The target is the DUF503 domain-containing protein from Planctomycetota.

Target sequence: MVVGVLRIRLGVFEALSLKDKRRVVKSLKDRLAARHNISIAEVDDLDHRQAATLAMAMVANQARYVEGALSKIVDEVRATASASLLDYEIELL

Starting binder, an 87-residue minibinder: SALTLREAKERLARRLRRAMRRDGDPRSPAETLRSADGERRPIRWTTLLGILAALSNPETLRAFGRRFGVRSDDPAEIAEEIAERLE

The predicted pose of the binder on its target:
């Protein structure tokens, strides 16, 4: 059994307010939770008007599966038009 | 005395956020977690974030519990034990 963690940091550079940033981030968070078997939360930059940090965790039996699944999420985030991926980190436990 | 699940998760969340604070004291790479054998071992900042994300899902929280050698499958007990080991 393997636990995988993905942290992403996002830029929401078109956001005009904290409320606008939170709406964009919530939409992305909800989409990722709906499409992937993950636990996800906004974990930092909560009051930043144009940035957000999300963390995701998943559990599976094989490290290769977890690494591939988290890498696919990174690719989906990178392709998202409403936010820019600034950096990320994947950790397998 | 045992906490409710909500109380245990709130306590753990507060401890995790304290560990991640940056008020003139950058997040320490020396944050540690006491293992089942009693030794303190470094815990990565990314792992702390993962535990915070896991609070919304009992299965994921149980997986972290097993990873850290917590003997219970009860999410409230797991959260209490992890918070205690961060102390």

Both the structures and the shifts in binding described here come from a structure prediction model, which scores the interface of each variant; nothing has been measured.

## Candidate 1: A63D

A change is made to the starting design, which serves as the first running best: A63D. The predicted outcome for binding is a steep decline. Ala63 sits on the binder's third helix, where its small side chain rests against the target's Met1 and Val59. With aspartate there, the model no longer places the binder with confidence, so no replacement contacts can be read. A likely reason is charge: aspartate brings a negative group to a spot lined by two hydrophobic target residues. The mutation is dropped and the starting design remains the running best.

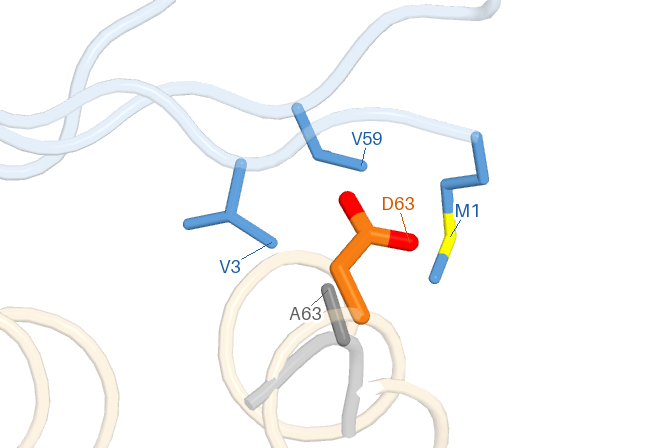
A63D laid onto the earlier design's pose, with the old side chain in gray, the new one in orange and the target's Met1, Val3 and Val59 in blue. Here and below, any dashes link polar atoms that lie close in one sampled model; only those that persist from model to model count as bonds in the text.

## Candidate 2: N57Y

Affinity of the binder for the target following N57Y, with the running best as reference, is predicted to decrease sharply. Asn57 lies in the loop before the third helix and makes only slight contact with the target's Ser39. The tyrosine variant has no reliable predicted placement, so what the new side chain would touch is unknown. Size is the plainest suspect, since tyrosine is much bulkier than asparagine and may not fit where the loop runs close to the target. Asn57 stays.

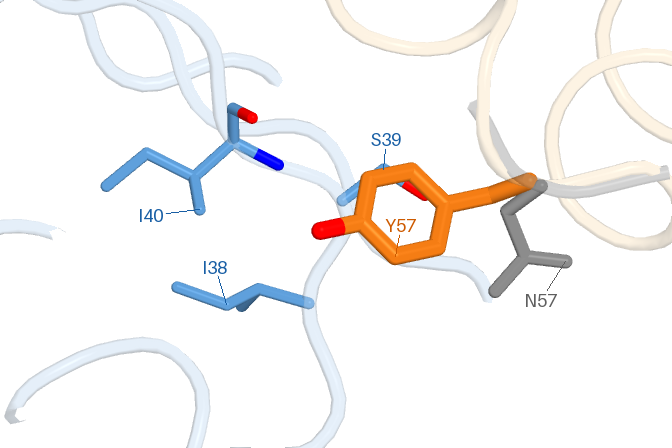
N57Y laid onto the earlier design's pose, shown with the target's Ile38, Ser39 and Ile40.

## Candidate 3: T47V and S56H

The variant carrying T47V and S56H is likely to bind the target more avidly than the running best. Thr47, on the binder's second helix, starts with hydrogen bonds to the target's Glu91 from both its backbone and its side chain, and it also lies against Leu93. Valine gives up both hydrogen bonds and keeps the Leu93 contact. Position 56, in the loop after that helix, only grazes the target's Ser39 and Ile40, as serine and as histidine alike.

Other contacts shift too. The binder's Met20 now reaches Asp44, Ala53 reaches Ile40 and Asn57 hydrogen-bonds to Ser39, while Thr60 loses Ala57. Valine's hydrophobic side chain plausibly suits Leu93 better than threonine's, but the two mutations arrive together and their shares cannot be separated. Both are carried forward in the new running best.

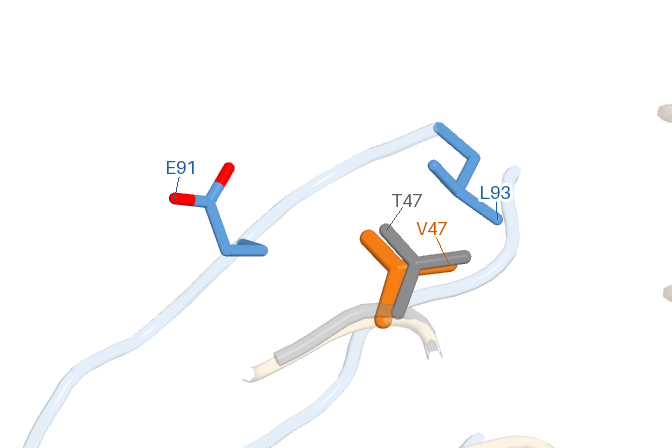
T47V beside the target's Glu91 and Leu93.

## Candidate 4: F64L

Logged: F64L. Predicted affinity for the target: much worsened. Phe64 on the third helix is a broad hydrophobic contact, touching the target's Val3, Val5, Ala57 and Leu93. Leucine is hydrophobic as well, yet it keeps only Val3. The loss spreads to neighbors: the binder's Ala53 no longer meets Ile40, and Ala63 and Arg66 both come away from Met1. Leucine is smaller and lacks the aromatic ring, which probably leaves this part of the target poorly covered. Phe64 is retained.

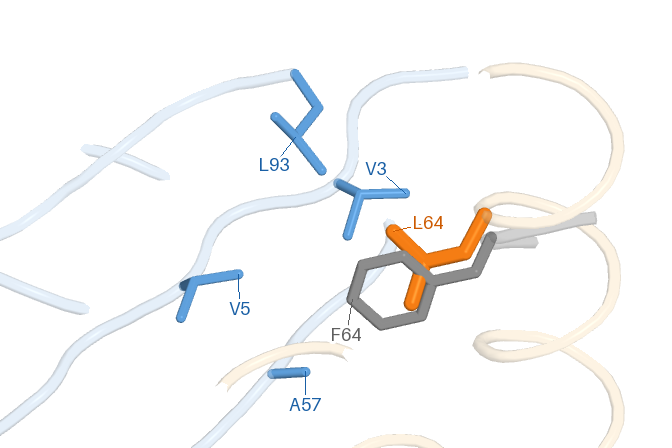
F64L with the target's Val3, Val5, Ala57 and Leu93.

## Candidate 5: T60E

The binder with T60E should bind the target far less avidly than the running best. Thr60, on the third helix, rests against the target's Ser39. Once glutamate replaces it, the model cannot settle on a placement for the binder. The new side chain is longer and negatively charged, and no positively charged target residue is recorded beside this position, so an unpaired charge is a reasonable explanation. The running best keeps Thr60.

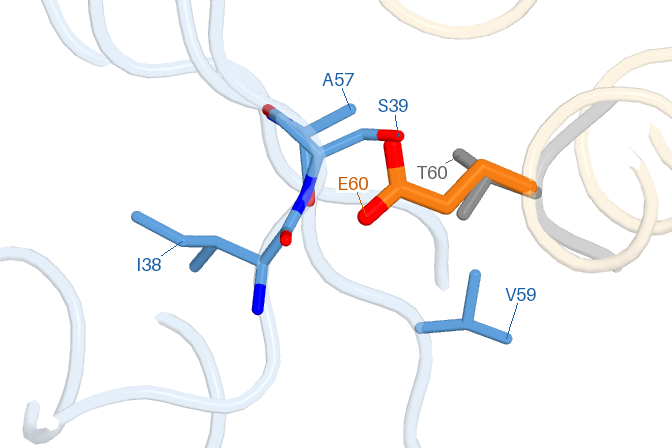
T60E laid onto the earlier design's pose, with the target's Ile38, Ser39, Ala57 and Val59.

## Candidate 6: L49V

A change is made to the binder: L49V. The predicted outcome for binding is essentially no change. Leu49 on the second helix touches the target's Arg7 and Val43. Valine holds both and adds Ala55. Elsewhere the binder's Trp45 gains Asp44, while Met20 loses that same residue, Ala63 loses Met1 and Phe64 loses Ala57. Valine is slightly smaller but still hydrophobic, so the position keeps its character, and the scattered gains and losses may roughly cancel. The mutation is not adopted, and Leu49 remains.

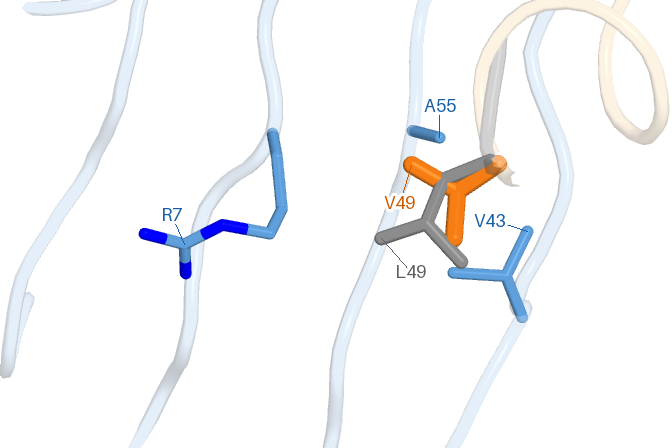
L49V with the target's Arg7, Val43 and Ala55.

## Candidate 7: R67E and F68W

Affinity of the binder for the target following R67E and F68W, with the running best as reference, is predicted to decrease sharply. Both residues are on the third helix. Arg67 lies along the target's Leu93, and its side chain hydrogen-bonds to that residue's backbone. Phe68 has no steady target contact. The double variant has no dependable predicted pose. Reversing the charge at position 67 probably costs the contact with Leu93, but the tryptophan comes with it, so neither mutation can be blamed alone. Both are set aside.

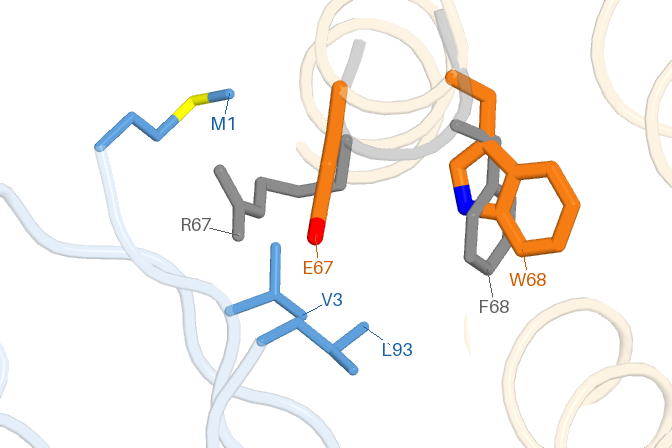
R67E and F68W laid onto the earlier design's pose, with the target's Met1, Val3 and Leu93.

## Candidate 8: A54Q

The A54Q variant is likely to bind the target far less avidly than the running best. Ala54 is on the second helix and only just meets the target's Ser39. That slight contact might suggest a position with freedom to vary, yet with glutamine the predicted placement becomes unreliable. Glutamine is considerably larger than alanine, and crowding is the simplest inference. Ala54 stays in the running best.

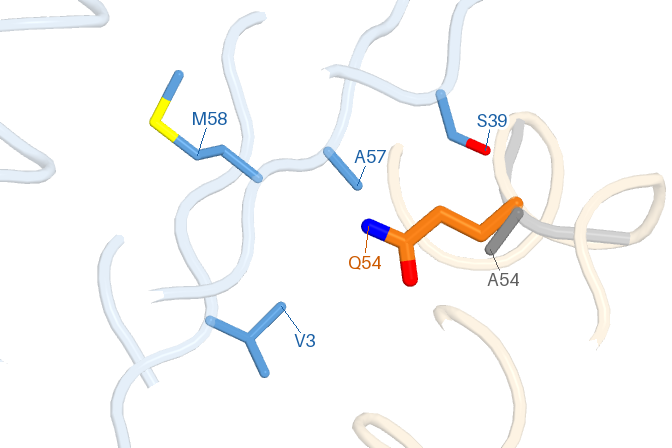
A54Q laid onto the earlier design's pose, with the target's Val3, Ser39, Ala57 and Met58.

## Candidate 9: R44Q and V47Q

Logged: R44Q and V47Q. Predicted affinity for the target: much worsened. Arg44, in the loop before the second helix, forms salt bridges with the target's Glu89 and Glu91 and also lies against Glu91. Val47, acquired earlier, covers Leu93. With glutamine at both positions the model offers no trustworthy pose. Glutamine is uncharged and cannot form a salt bridge, and it is a polar substitute for valine beside a leucine. Either loss could matter, and the pair does not show which weighs more. Arg44 and Val47 are kept.

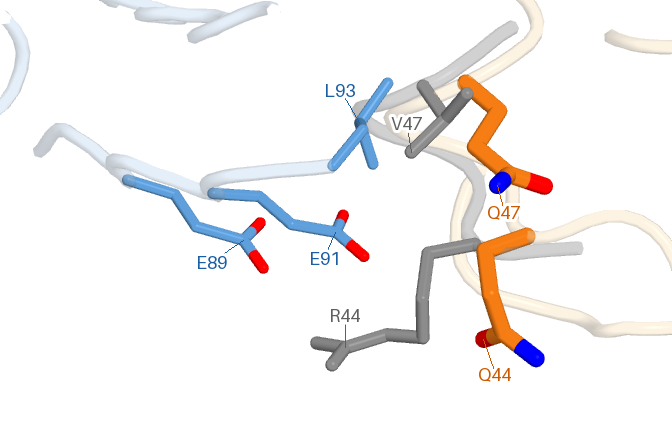
R44Q and V47Q with the target's Glu89, Glu91 and Leu93.

## Candidate 10: R17E and T46I

The binder with R17E and T46I should bind the target far less avidly than the running best. Arg17, on the first helix, has no steady contact with the target. Thr46, on the second, touches Val5 and Glu91 and hydrogen-bonds to Glu89. No confident placement survives the two mutations. Isoleucine's side chain cannot hydrogen-bond, so losing the link to Glu89 may contribute, though the charge reversal at position 17 cannot be excluded. Neither mutation is carried forward.

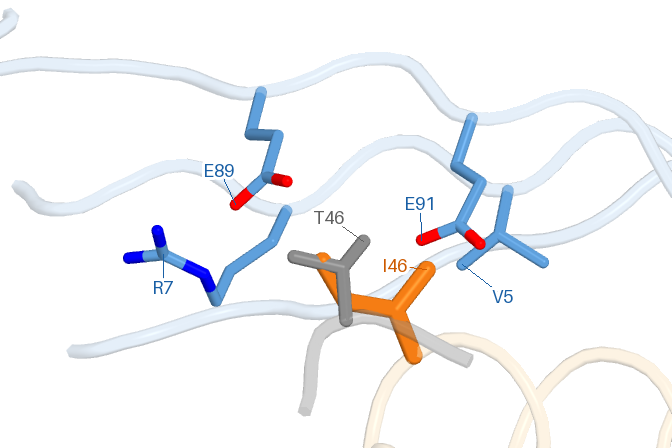
T46I with the target's Val5, Arg7, Glu89 and Glu91.

## Candidate 11: N57P

A change is made to the binder: N57P. The predicted outcome for binding is a steep decline. In the running best, Asn57 hydrogen-bonds to the target's Ser39. Proline leaves the model without a credible pose. Its side chain has no polar group, and its ring stiffens the loop; either could be responsible. Tyrosine fares badly here too, so asparagine remains.

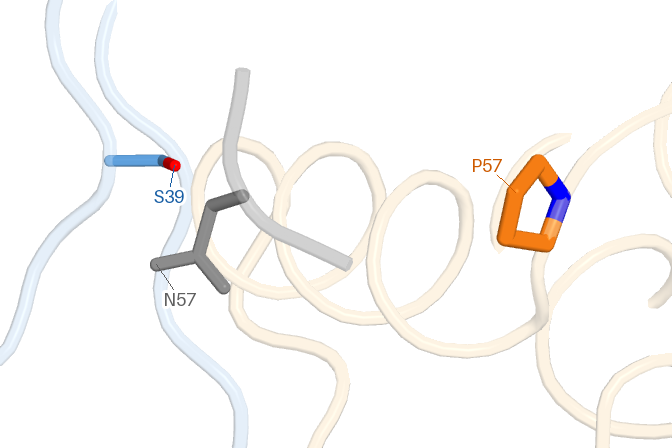
N57P laid onto the earlier design's pose, with the target's Ser39.

## Candidate 12: L49A

Affinity of the binder for the target following L49A, with the running best as reference, is predicted to increase. Alanine keeps the contact with the target's Val43 but gives up Arg7. Around it, the binder's Trp45 gains Asp44 and Thr53, and Met20 moves from Asp44 to Val43. There are costs: Arg66 leaves Met1, and Arg67 loses its hydrogen bond to the backbone of Leu93.

The smaller side chain may give Trp45 room to spread over the target. L49V also brings Trp45 to Asp44, but not to Thr53, and leaves predicted affinity about level. L49A joins the running best.

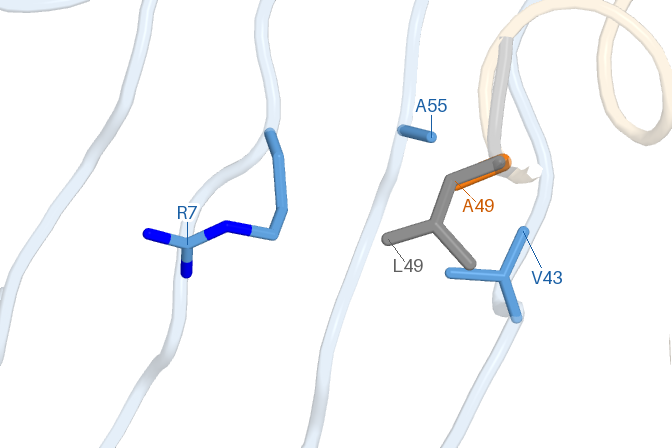
L49A with the target's Arg7, Val43 and Ala55.

## Candidate 13: A53P and A54P

The variant with A53P and A54P is likely to bind the target far less avidly than the running best. Both alanines are on the second helix: Ala53 sits against the target's Ile40 and Ala55, and Ala54 grazes Ser39. The predicted pose is lost. Proline generally disrupts helices, and two in a row probably disturb the one that carries much of the interface. The pair does not reveal whether one alone would be tolerated. Both alanines stay.

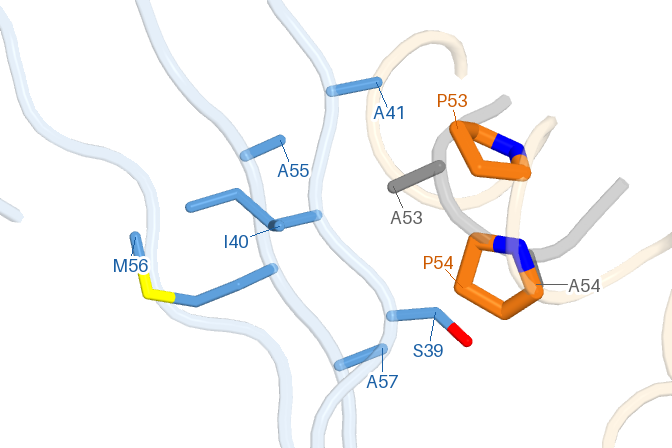
A53P and A54P with the target's Ser39, Ile40, Ala41, Ala55, Met56 and Ala57.

## Candidate 14: T60I and A63G

Logged: T60I and A63G. Predicted affinity for the target: improved. On the third helix, Thr60 and Ala63 each touch the target's Val59 in the running best. Isoleucine at 60 reaches Ser39, Ala57, Met58 and Val59, while glycine at 63 makes only slight contact with Met1, Val3 and Val59.

Nearby, the backbone of Ala53 gains a hydrogen bond to Ser39, Glu59 meets Val59 and Arg66 returns to Met1. In exchange, Arg44 no longer lies against Glu91, and Asn57 loses its hydrogen bond to Ser39. Isoleucine's larger hydrophobic surface is a plausible source of the gain, but glycine's share is unknown. Both mutations enter the running best.

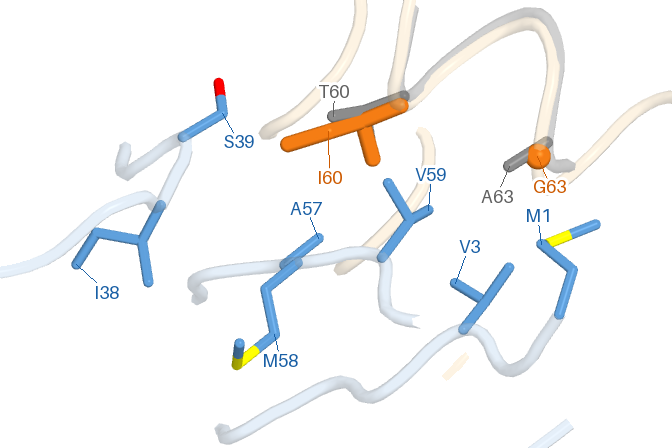
T60I and A63G with the target's Met1, Val3, Ile38, Ser39, Ala57, Met58 and Val59.

## Candidate 15: A53Y and F64M

The binder with A53Y and F64M should bind the target far less avidly than the running best. Ala53 touches the target's Ile40 and Ala55 and hydrogen-bonds to Ser39 through its backbone; Phe64 covers Val3, Val5, Ala57 and Leu93. The double variant has no confident predicted placement. Tyrosine may be too large for alanine's place, and methionine lacks phenylalanine's ring, but the two effects are not separated. The running best is unchanged.

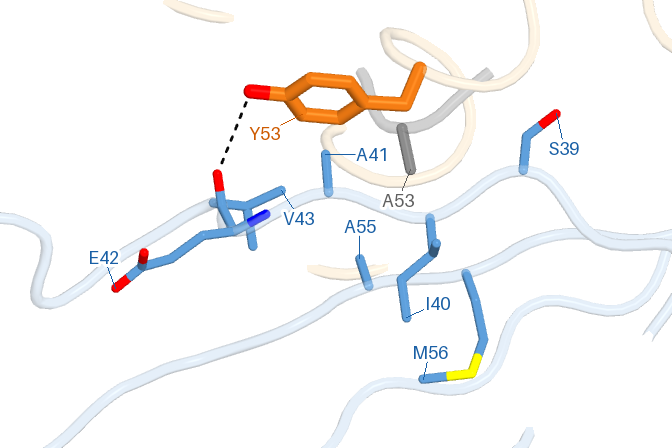
A53Y with the target's Ser39, Ile40, Ala41, Glu42, Val43, Ala55 and Met56.

## Candidate 16: R22H and L52R

A change is made to the binder: R22H and L52R. The predicted outcome for binding is essentially no change. Position 22, in a loop, has no steady target contact before or after. Leu52, on the second helix, lies against the target's Val43; arginine keeps that contact and adds a side-chain hydrogen bond to Val43's backbone. Thr46 loses Arg7. The new hydrogen bond may offset the exchange of a hydrophobic side chain for a charged one. Neither mutation is adopted.

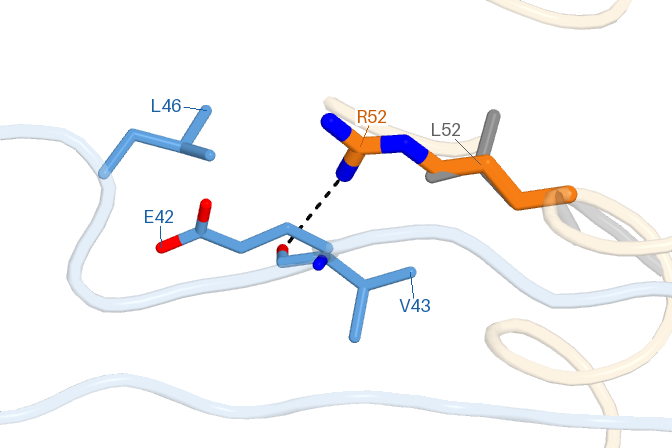
L52R with the target's Glu42, Val43 and Leu46.

## The overall best

The overall best is the candidate that brought in T60I and A63G, which also carries T47V, S56H and L49A. It is predicted to bind far more strongly than the starting design.

Final binder: SALTLREAKERLARRLRRAMRRDGDPRSPAETLRSADGERRPIRWTVLAGILAALHNPEILRGFGRRFGVRSDDPAEIAEEIAERLE

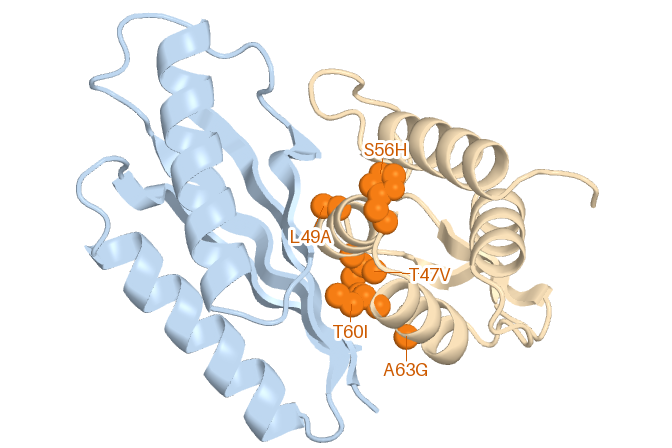
The whole final complex, with the target in pale blue, the binder in pale orange and the side chains that differ from the start as orange spheres.

## What this target wants from a binder

The predictions favor a binder whose second and third helices carry the interface. Phe64 should stay aromatic and broad: leucine alone costs a great deal, and methionine fails in company with A53Y. Position 60 favors a hydrophobic side chain such as isoleucine, subject to the doubt left by A63G, and rejects glutamate. Position 47 appears to favor valine beside the target's Leu93.

Toward the target's Glu89 and Glu91, the favored partners are a positive charge at Arg44 and a hydrogen-bonding side chain at Thr46, although both were tested only alongside other mutations. Arg67 likewise looks worth keeping near Leu93.

Small residues matter where the helices run close to the target. Alanine is favored at 49, with leucine and valine roughly equal behind it, and at 54, where glutamine fails. Ala53 is best left alone, and position 63 should stay small and uncharged. Asn57 tolerates neither tyrosine nor proline. Position 52 is more forgiving, accepting leucine or arginine against Val43.

The things to avoid are negative charge at 60 or 63, added bulk at 54 or 57, and proline in the second helix or the loop that follows it.